Reading an antibody's interface on the quinol monooxygenase YgiN

A methionine sits on a helix of the bacterial quinol monooxygenase YgiN with acidic side chains close by, so a binder here must satisfy grease and negative charge together. The starting design is an antibody Fv, its heavy and light chains marked H: and L: and each numbered sequentially; residues without a prefix belong to the target. Both the structures and the shifts in binding described here are computed by a model that scores predicted interfaces; none were measured.

Target sequence: MVKLAILAKLEAKPGKENELAELLINALPLVQQELGTVSWYALKLGPTTFGIFDTFESEESRQTHLSGKLVAALMSAADDLFEPEPSIELAEIIAFK
Starting design: VH: EVQLVESGGGLVQPGGSLRLSCAASGYRFRWHKIHWVRQAPGKGLEWVGMILPVTDYTRFNPNFKDRFTISADTSKNTAYLQMNSLRAEDTAVYYCATGEHGRFGFAYWGQGTLVTVSS VL: DIQMTQSPSSLSASVGDRVTITCKSSQSLYDEDYKKDKVAWYQQKPGKAPKLLIYWASSLESGVPSRFSGSGSGTDFTLTISSLQPEDFATYYCQQQGPLDATFGQGTKVEIK

Folding the sequences together gives this model.
């Protein structure tokens, strides 16, 4: 039963929107290795605005994700792709389906 | 080049307070957990706690419950260890340390700052 | 809380000797996502910060001499120095590192005869 989530917002630098989208799409295999990440969604919220929403059953799993290979891949590309730095919110899930 | 530099150590009386700083550079400070580790004279390493600066999520060794807090200022790339109600057994060298994503272990350490709790 | 118990607490050896230090954890350190054990080993010389030698129980950190190796799984882990050198005089620590905490062993002091 999922209890916890992360909500992240990612703003692409001008002209990097397609590159950021491709990074998120190509990152899926890294997240699929994470047994503790129950669901993961890469979202397009607007022309330059992207999101990530993911869910976890425990704090251990959520913190493992934040130290994982997906986050490493995002950080290796950050200087080229994001402006400003991504925002991240830790959330409690109060209802789900 | 990753660098961590602790500061703020010194002599303090029992019951006093002290704030240590860990200034970080050479990596993306917000995205890596930063840990505090202490070592009393002639003793082993003891984990104090950690913070993930991007979320302000913190954890502590239960031995320090309610006396120590950890915070971070991402505008200054600096983590802090606030120590209250200090005791003689808190005398130690205090290190900050961090590692790399996708693996474990503290690959990077500061030089340490000495805290002496004595009357 | 996970306890890490090292043995021996100290040892003396000659240059060229094979040295073995053991570490036992109070519970399994196996990580299902990485399929590896969450154990690190550190070397610390007097007056210096610890230096990472081994992570993931057996992976050698960059720049660490190949005479150092780590092994073990589950709860039982070993650091081996295959041919002790004069610069290996130090105290060695094992460590578990979880997503929420870390715990060090009490240390093993290695003295060169």
């Amino acid at each position: 039963m999922v209890k916890l989530a992360i909500l992240a917002k990612l703003e692409a630098k001008p002209g990097k929107e397609n590159e950021l989208a491709e990074l998120l799409i190509n990152a899926l295999p890294l997240v699929q290795q994470e047994l503790g990440t129950v669901s993961w969604y890469a979202l397009k919220l607007g022309p330059t605005t992207f999101g990530i929403f993911d869910t976890f059953e425990s704090e251990e799993s959520r913190q493992t994700h934040l130290s994982g290979k997906l986050v490493a891949a995002l950080m290796s590309a950050a200087d080229d792709l994001f402006e400003p730095e991504p925002s991240i919110e830790l959330a409690e899930i109060i209802a789900f389906k | 080049e990753v660098q961590l530099v602790e500061s703020g150590g010194g002599l303090v009386q029992p019951g006093g307070s002290l704030r240590l700083s860990c200034a970080a550079s050479g990596y993306r400070f917000r995205w890596h957990k930063i840990h505090w580790v202490r070592q009393a004279p002639g003793k082993g390493l003891e984990w104090v706690g950690m913070i993930l600066p991007v979320t302000d999520y913190t954890r502590f060794n239960p031995n320090f419950k309610d006396r120590f807090t950890i915070s971070a200022d991402t505008s200054k790339n600096t983590a802090y260890l606030q120590m209250n109600s200090l005791r003689a057994e808190d005398t130690a060298v205090y290190y900050c340390a961090t590692g790399e994503h996708g693996r474990f272990g503290f690959a990077y350490w500061g030089q340490g700052t000495l805290v002496t709790v004595s009357s | 809380d996970i306890q890490m118990t090292q043995s021996p607490s100290s040892l003396s050896a000659s240059v060229g000797d094979r040295v073995t230090i053991t570490c036992k954890s109070s519970q399994s350190l196996y990580d299902e996502d990485y399929k590896k054990d969450k154990v690190a080993w550190y070397q610390q010389k007097p007056g210096k910060a610890p230096k990472l030698l081994i992570y993931w129980a057996s992976s050698l950190e960059s720049g660490v001499p190949s005479r150092f190796s780590g092994s073990g799984s589950g709860t039982d882990f070993t650091l081996t120095i295959s041919s002790l050198q004069p610069e290996d005089f130090a105290t060695y620590y094992c460590q578990q590192q979880g997503p929420l905490d870390a715990t060090f062993g009490q240390g093993t002091k290695v003295e060169i005869k």

The methionine is M75. H:R28 and H:W31 pack on it, and H:R28 also forms salt bridges with D79 and E85. H:K33, H:Y57 and the light chain's L:P99 and L:L100 cover the helix around Q63, while L:D33 and L:Y34 reach E34, L35 and K69.

What does H:R30K do in CDR-H1? H:R30 forms a salt bridge with E85, and its side chain hydrogen-bonds to the backbone of P86. The modelled interaction stays about as strong, so the working design is unchanged. H:K30 keeps the salt bridge but not the bond to P86. Retaining the positive charge opposite E85 is probably what matters.

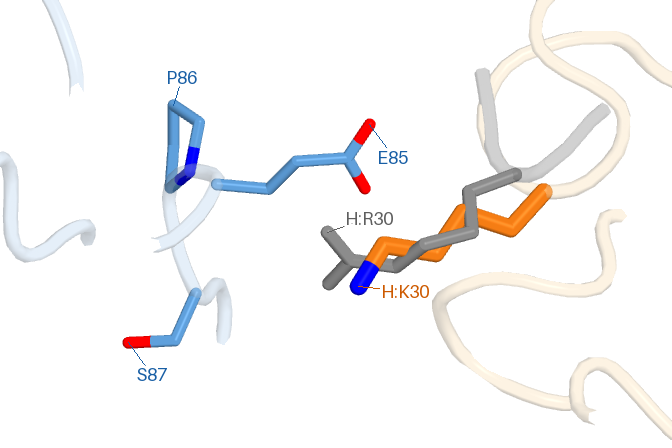
H:R30K near E85, P86 and S87, with the old side chain gray, the new one orange and the target's residues blue. Here and below, any dashes link polar atoms that lie close in one sampled model; only those that persist from model to model count as bonds in the text.

What if L:D33, in CDR-L1, becomes lysine, L:D33K? The aspartate packs on E34, and its side chain hydrogen-bonds to the backbone of L35. Predicted affinity is lower, and the mutation is dropped. L:K33 still packs on E34 but no longer bonds to L35, and L:Y34 loses its packing on K69. The missing polar contact may explain the drop, since lysine's charge should itself suit E34.

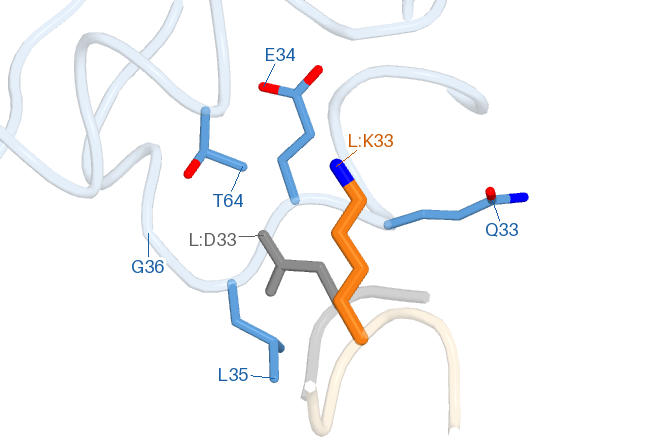
L:D33K near Q33, E34, L35, G36 and T64.

Now four mutations together: H:R30M/H:W31T/H:Y57S/L:D33Q. The old residues bridge E85, pack on M75, P86 and I88, pack on E59, Q63 and L90, and hold E34 and L35, respectively. How does the set fare? It scores far below the working design, which stands. The model gives no trustworthy pose, so new contacts can't be described. The set removes a charge and two aromatic rings, a likely source of trouble, but no single mutation can be blamed.

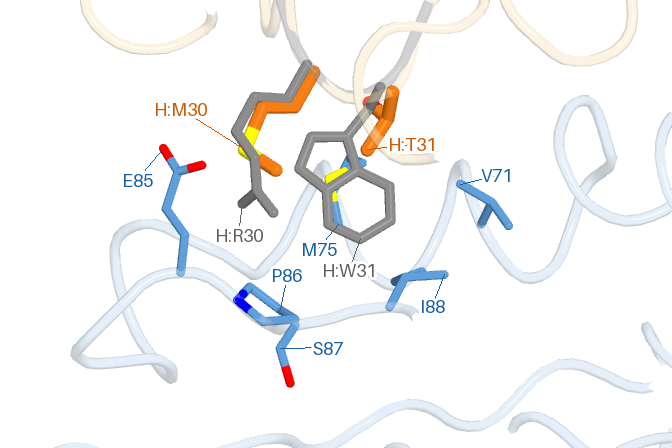
H:W31T and H:R30M, with the variant laid onto the earlier design's pose, near V71, M75, E85, P86, S87 and I88.

Can a smaller ring replace the tryptophan, as in H:W31F? H:W31 packs on M75, P86 and I88. The mutation is expected neither to help nor to hurt noticeably, and it is not carried forward. H:F31 covers the same three residues and also touches E85. A large aromatic side chain seems to be enough here.

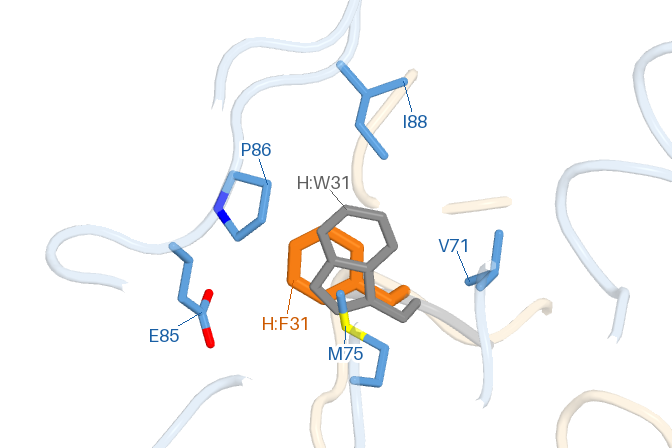
H:W31F near V71, M75, E85, P86 and I88.

What of H:R28V/H:L52Y/H:V54T/L:D33N? H:R28 packs on M75 and bridges D79 and E85; H:L52 packs on L66; H:V54 only grazes I88; L:D33 holds E34 and L35. Together they are expected to reduce affinity severely, and the working design is kept. Again no pose is reliable. Valine cannot form the salt bridges of H:R28, which may contribute, but the four effects cannot be separated.

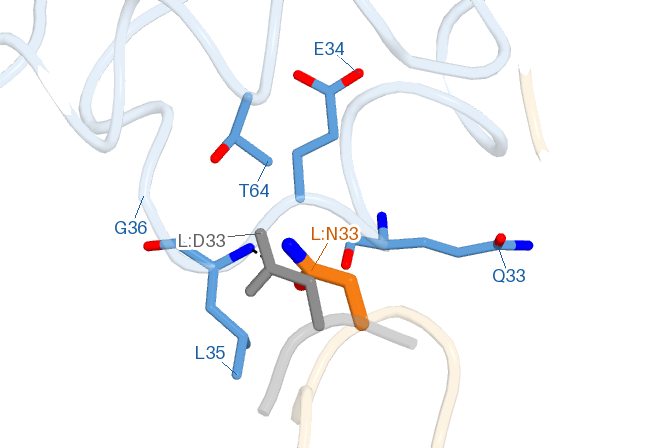
L:D33N near Q33, E34, L35, G36 and T64.

H:R30K returns, now with two CDR-H3 mutations: H:R30K/H:G102P/H:A107D. H:G102 shares a backbone-to-backbone hydrogen bond with S67, and H:A107 has no steady contact with the target. Does the combination pay? Yes: the modelled interaction gets stronger, and all three mutations are carried forward. H:K30 and H:P102 now make only slight contact, with E85 and K69, while H:T55 bonds to and packs on Q63 and H:R59 forms a salt bridge with E60. That new charge pairing may help. H:R30K alone changed little, but the gain can't be divided among the three.

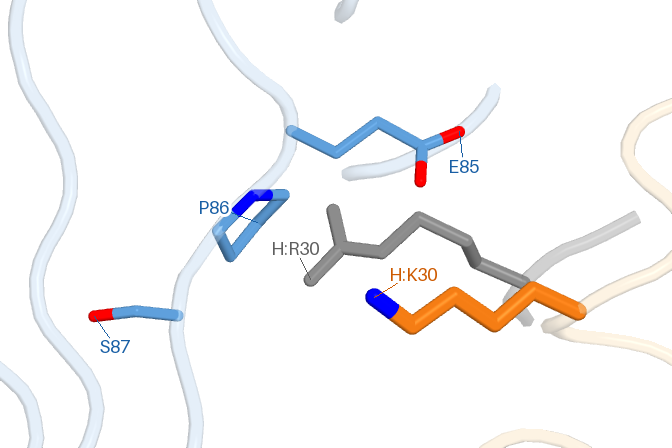
H:R30K near E85, P86 and S87.

How does the working design respond to L:Y34H? L:Y34 packs on K69. Predicted affinity is much lower, so tyrosine stays. L:H34 makes only fleeting contact with K69, and the contacts of H:T55 with Q63 and of H:R59 with E60 disappear, although L:E32 and L:D33 gain some with E34 and L35. Histidine's smaller ring probably covers K69 less well.

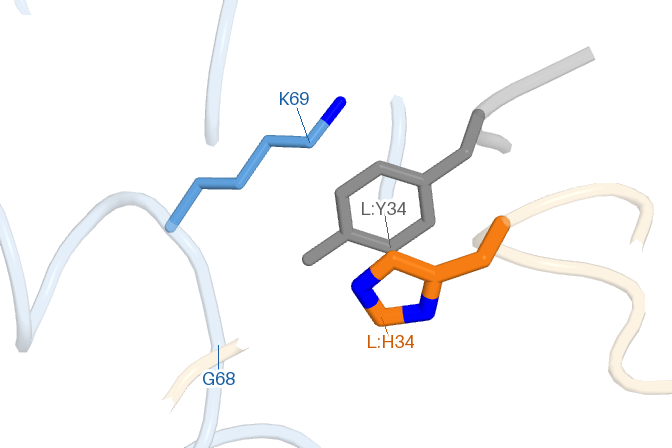
L:Y34H near G68 and K69.

Is the CDR-H2 arginine replaceable by histidine, H:R59H? H:R59 bridges E60. The variant falls far below the working design in the scoring and is set aside. Its pose is too uncertain to read, but histidine is often uncharged near neutral pH, so it is likely a poorer partner for E60.

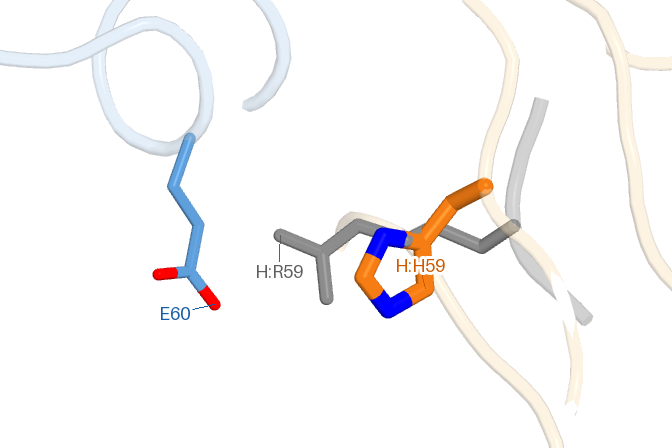
H:R59H near E60.

Would a large aromatic do better there, as H:R59W? The residue to be replaced still bridges E60. This mutation too is expected to hurt badly, and it is rejected. H:W59 finds no steady contact, and H:T55 loses Q63, though H:Y57 gains packing on L90. Tryptophan brings bulk but no positive charge to offer E60, which is a plausible reason.

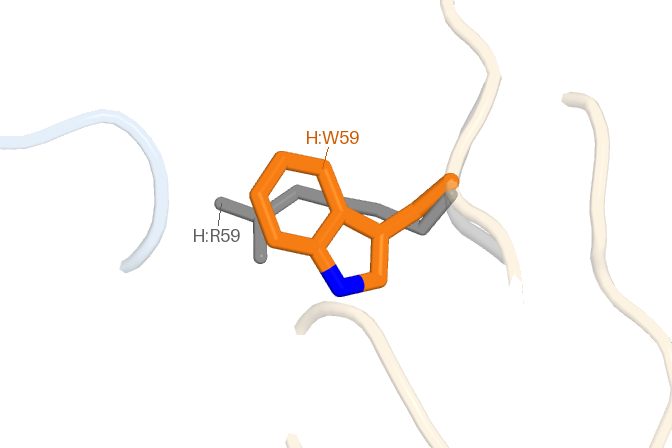
H:R59W, with the old binder laid onto the new pose; no target residue is close enough to be drawn.

What does H:H101S cost or gain in CDR-H3? H:H101 packs on S67, and its side chain hydrogen-bonds to that residue's backbone. Predicted affinity barely moves, and histidine is kept. H:S101 has no steady contact, so the lost ones appear to have contributed little to the score.

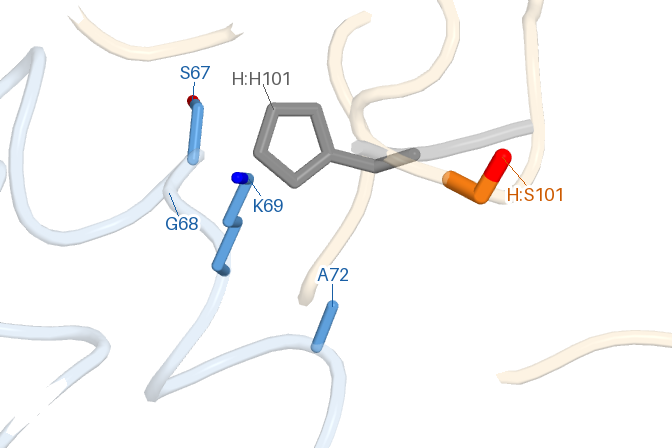
H:H101S near S67, G68, K69 and A72.

Two positions along, H:R103 has no steady contact with the target. Does H:R103S matter at all? It does: the variant scores above the working design and replaces it. H:S103 touches nothing steadily either. H:H101 shifts its packing from S67 to K69, and H:F104 takes up packing on S67. These small rearrangements do not clearly explain the gain.

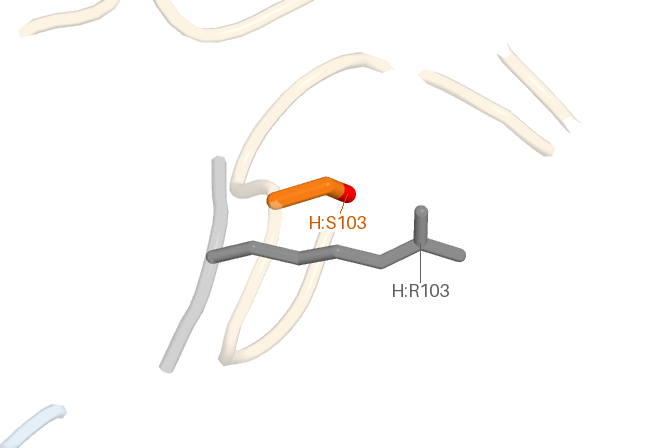
H:R103S; no target residue is close enough to be drawn.

How about one greasy side chain for another, H:L52M? H:L52, in CDR-H2, packs on L66. The modelled interaction is essentially unchanged, and leucine remains. H:M52 packs on L66 as well, consistent with the two being similarly hydrophobic.

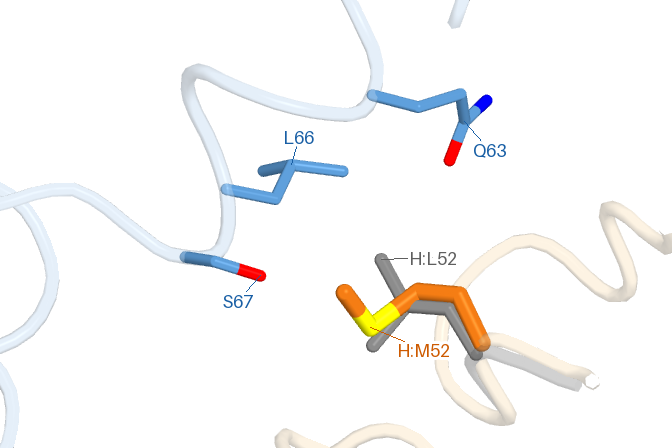
H:L52M near Q63, L66 and S67.

Consider H:T55P/H:R59E/L:D33F/L:L100M. H:T55 bonds to Q63 and packs on Q63 and L90; H:R59 bridges E60; L:D33 packs on E34 and bonds through its backbone to K69; L:L100 packs on E60 and Q63. Is the set tolerated? No, it is expected to weaken binding greatly, and nothing is kept. The pose is unreliable. Glutamate at H:59 would put like charges near each other at E60, a probable penalty, but the others may share the blame.

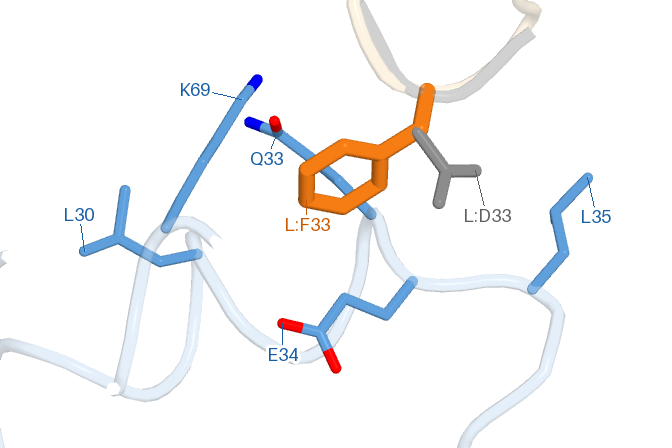
L:D33F, with the variant laid onto the earlier design's pose, near L30, Q33, E34, L35 and K69.

H:L52M comes back in company: H:I34A/H:L52M/H:G99F/H:F106K. Only H:L52 touches the target, at L66; the other three have no steady contact. What does the group do? It is expected to enhance affinity, and all four mutations are carried forward. H:M52 packs on L66 and S67, H:K30 regains its salt bridge with E85, and L:Y34 packs on Q33, while H:H101 and H:F104 lose packing. H:L52M alone made little difference, so the gain may lie in the other mutations or in the combination; the contacts don't settle it.

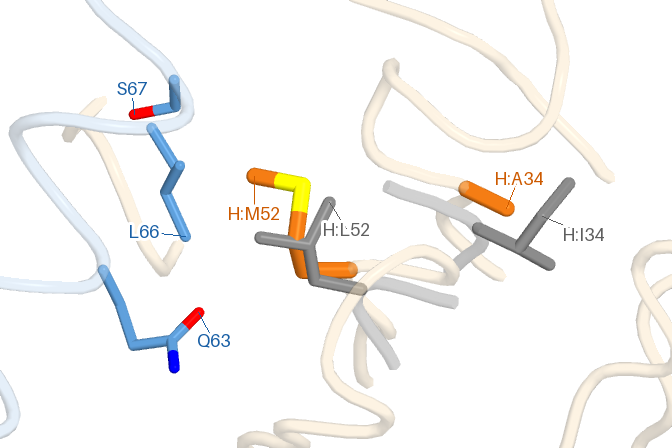
H:L52M and H:I34A near Q63, L66 and S67.

Finally, could a lysine serve at L:34, as L:Y34K? L:Y34 packs on Q33 and K69, and its side chain hydrogen-bonds to the backbone of K69. The modelled interaction gets far weaker, and tyrosine stays. L:K34 has no steady contact, though H:W31 gains packing on V71. Placing a positive charge near K69 likely works against this mutation.

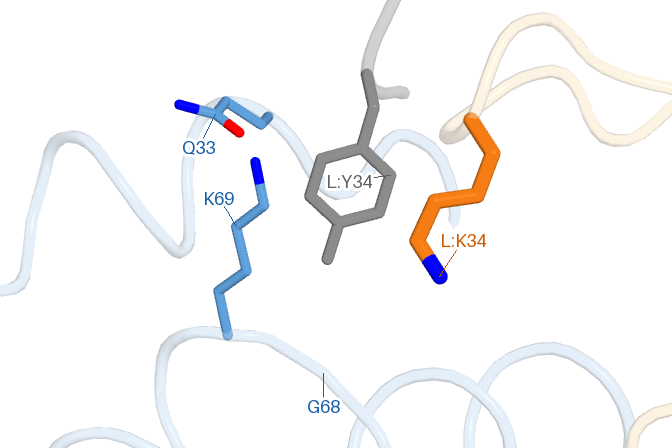
L:Y34K near Q33, G68 and K69.

The best design overall is therefore the one that took in H:I34A/H:L52M/H:G99F/H:F106K, on top of H:R30K/H:G102P/H:A107D and H:R103S. Its predicted affinity is far higher than the starting design's.

Final design: VH: EVQLVESGGGLVQPGGSLRLSCAASGYRFKWHKAHWVRQAPGKGLEWVGMIMPVTDYTRFNPNFKDRFTISADTSKNTAYLQMNSLRAEDTAVYYCATFEHPSFGKDYWGQGTLVTVSS VL: DIQMTQSPSSLSASVGDRVTITCKSSQSLYDEDYKKDKVAWYQQKPGKAPKLLIYWASSLESGVPSRFSGSGSGTDFTLTISSLQPEDFATYYCQQQGPLDATFGQGTKVEIK

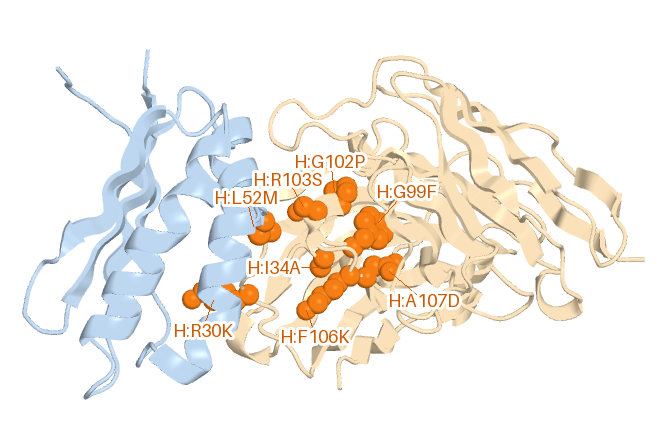
The whole final complex, target pale blue and binder pale orange, with the side chains that differ from the start as orange spheres.

What does this target want from a binder? The predictions favor positive charge at H:30, facing E85, where arginine and lysine are nearly equivalent. They favor a large aromatic at H:31, over M75, P86 and I88, and tyrosine at L:34, beside Q33 and K69, where both histidine and lysine score far lower. Arginine at H:59 is also favored: histidine and tryptophan each cost heavily, although its bridge to E60 is not among the final design's confident contacts. H:52 needs a greasy side chain against L66, and leucine or methionine will do. At L:33, aspartate is preferred to lysine; asparagine, glutamine and phenylalanine were tried only within failing groups, so their own effects are unknown. The same doubt covers the loss of H:R28, which meets M75, D79 and E85 and is best kept. H:101 appears tolerant. Gains also came with changes at residues that do not touch the target, so contacts alone are an incomplete guide.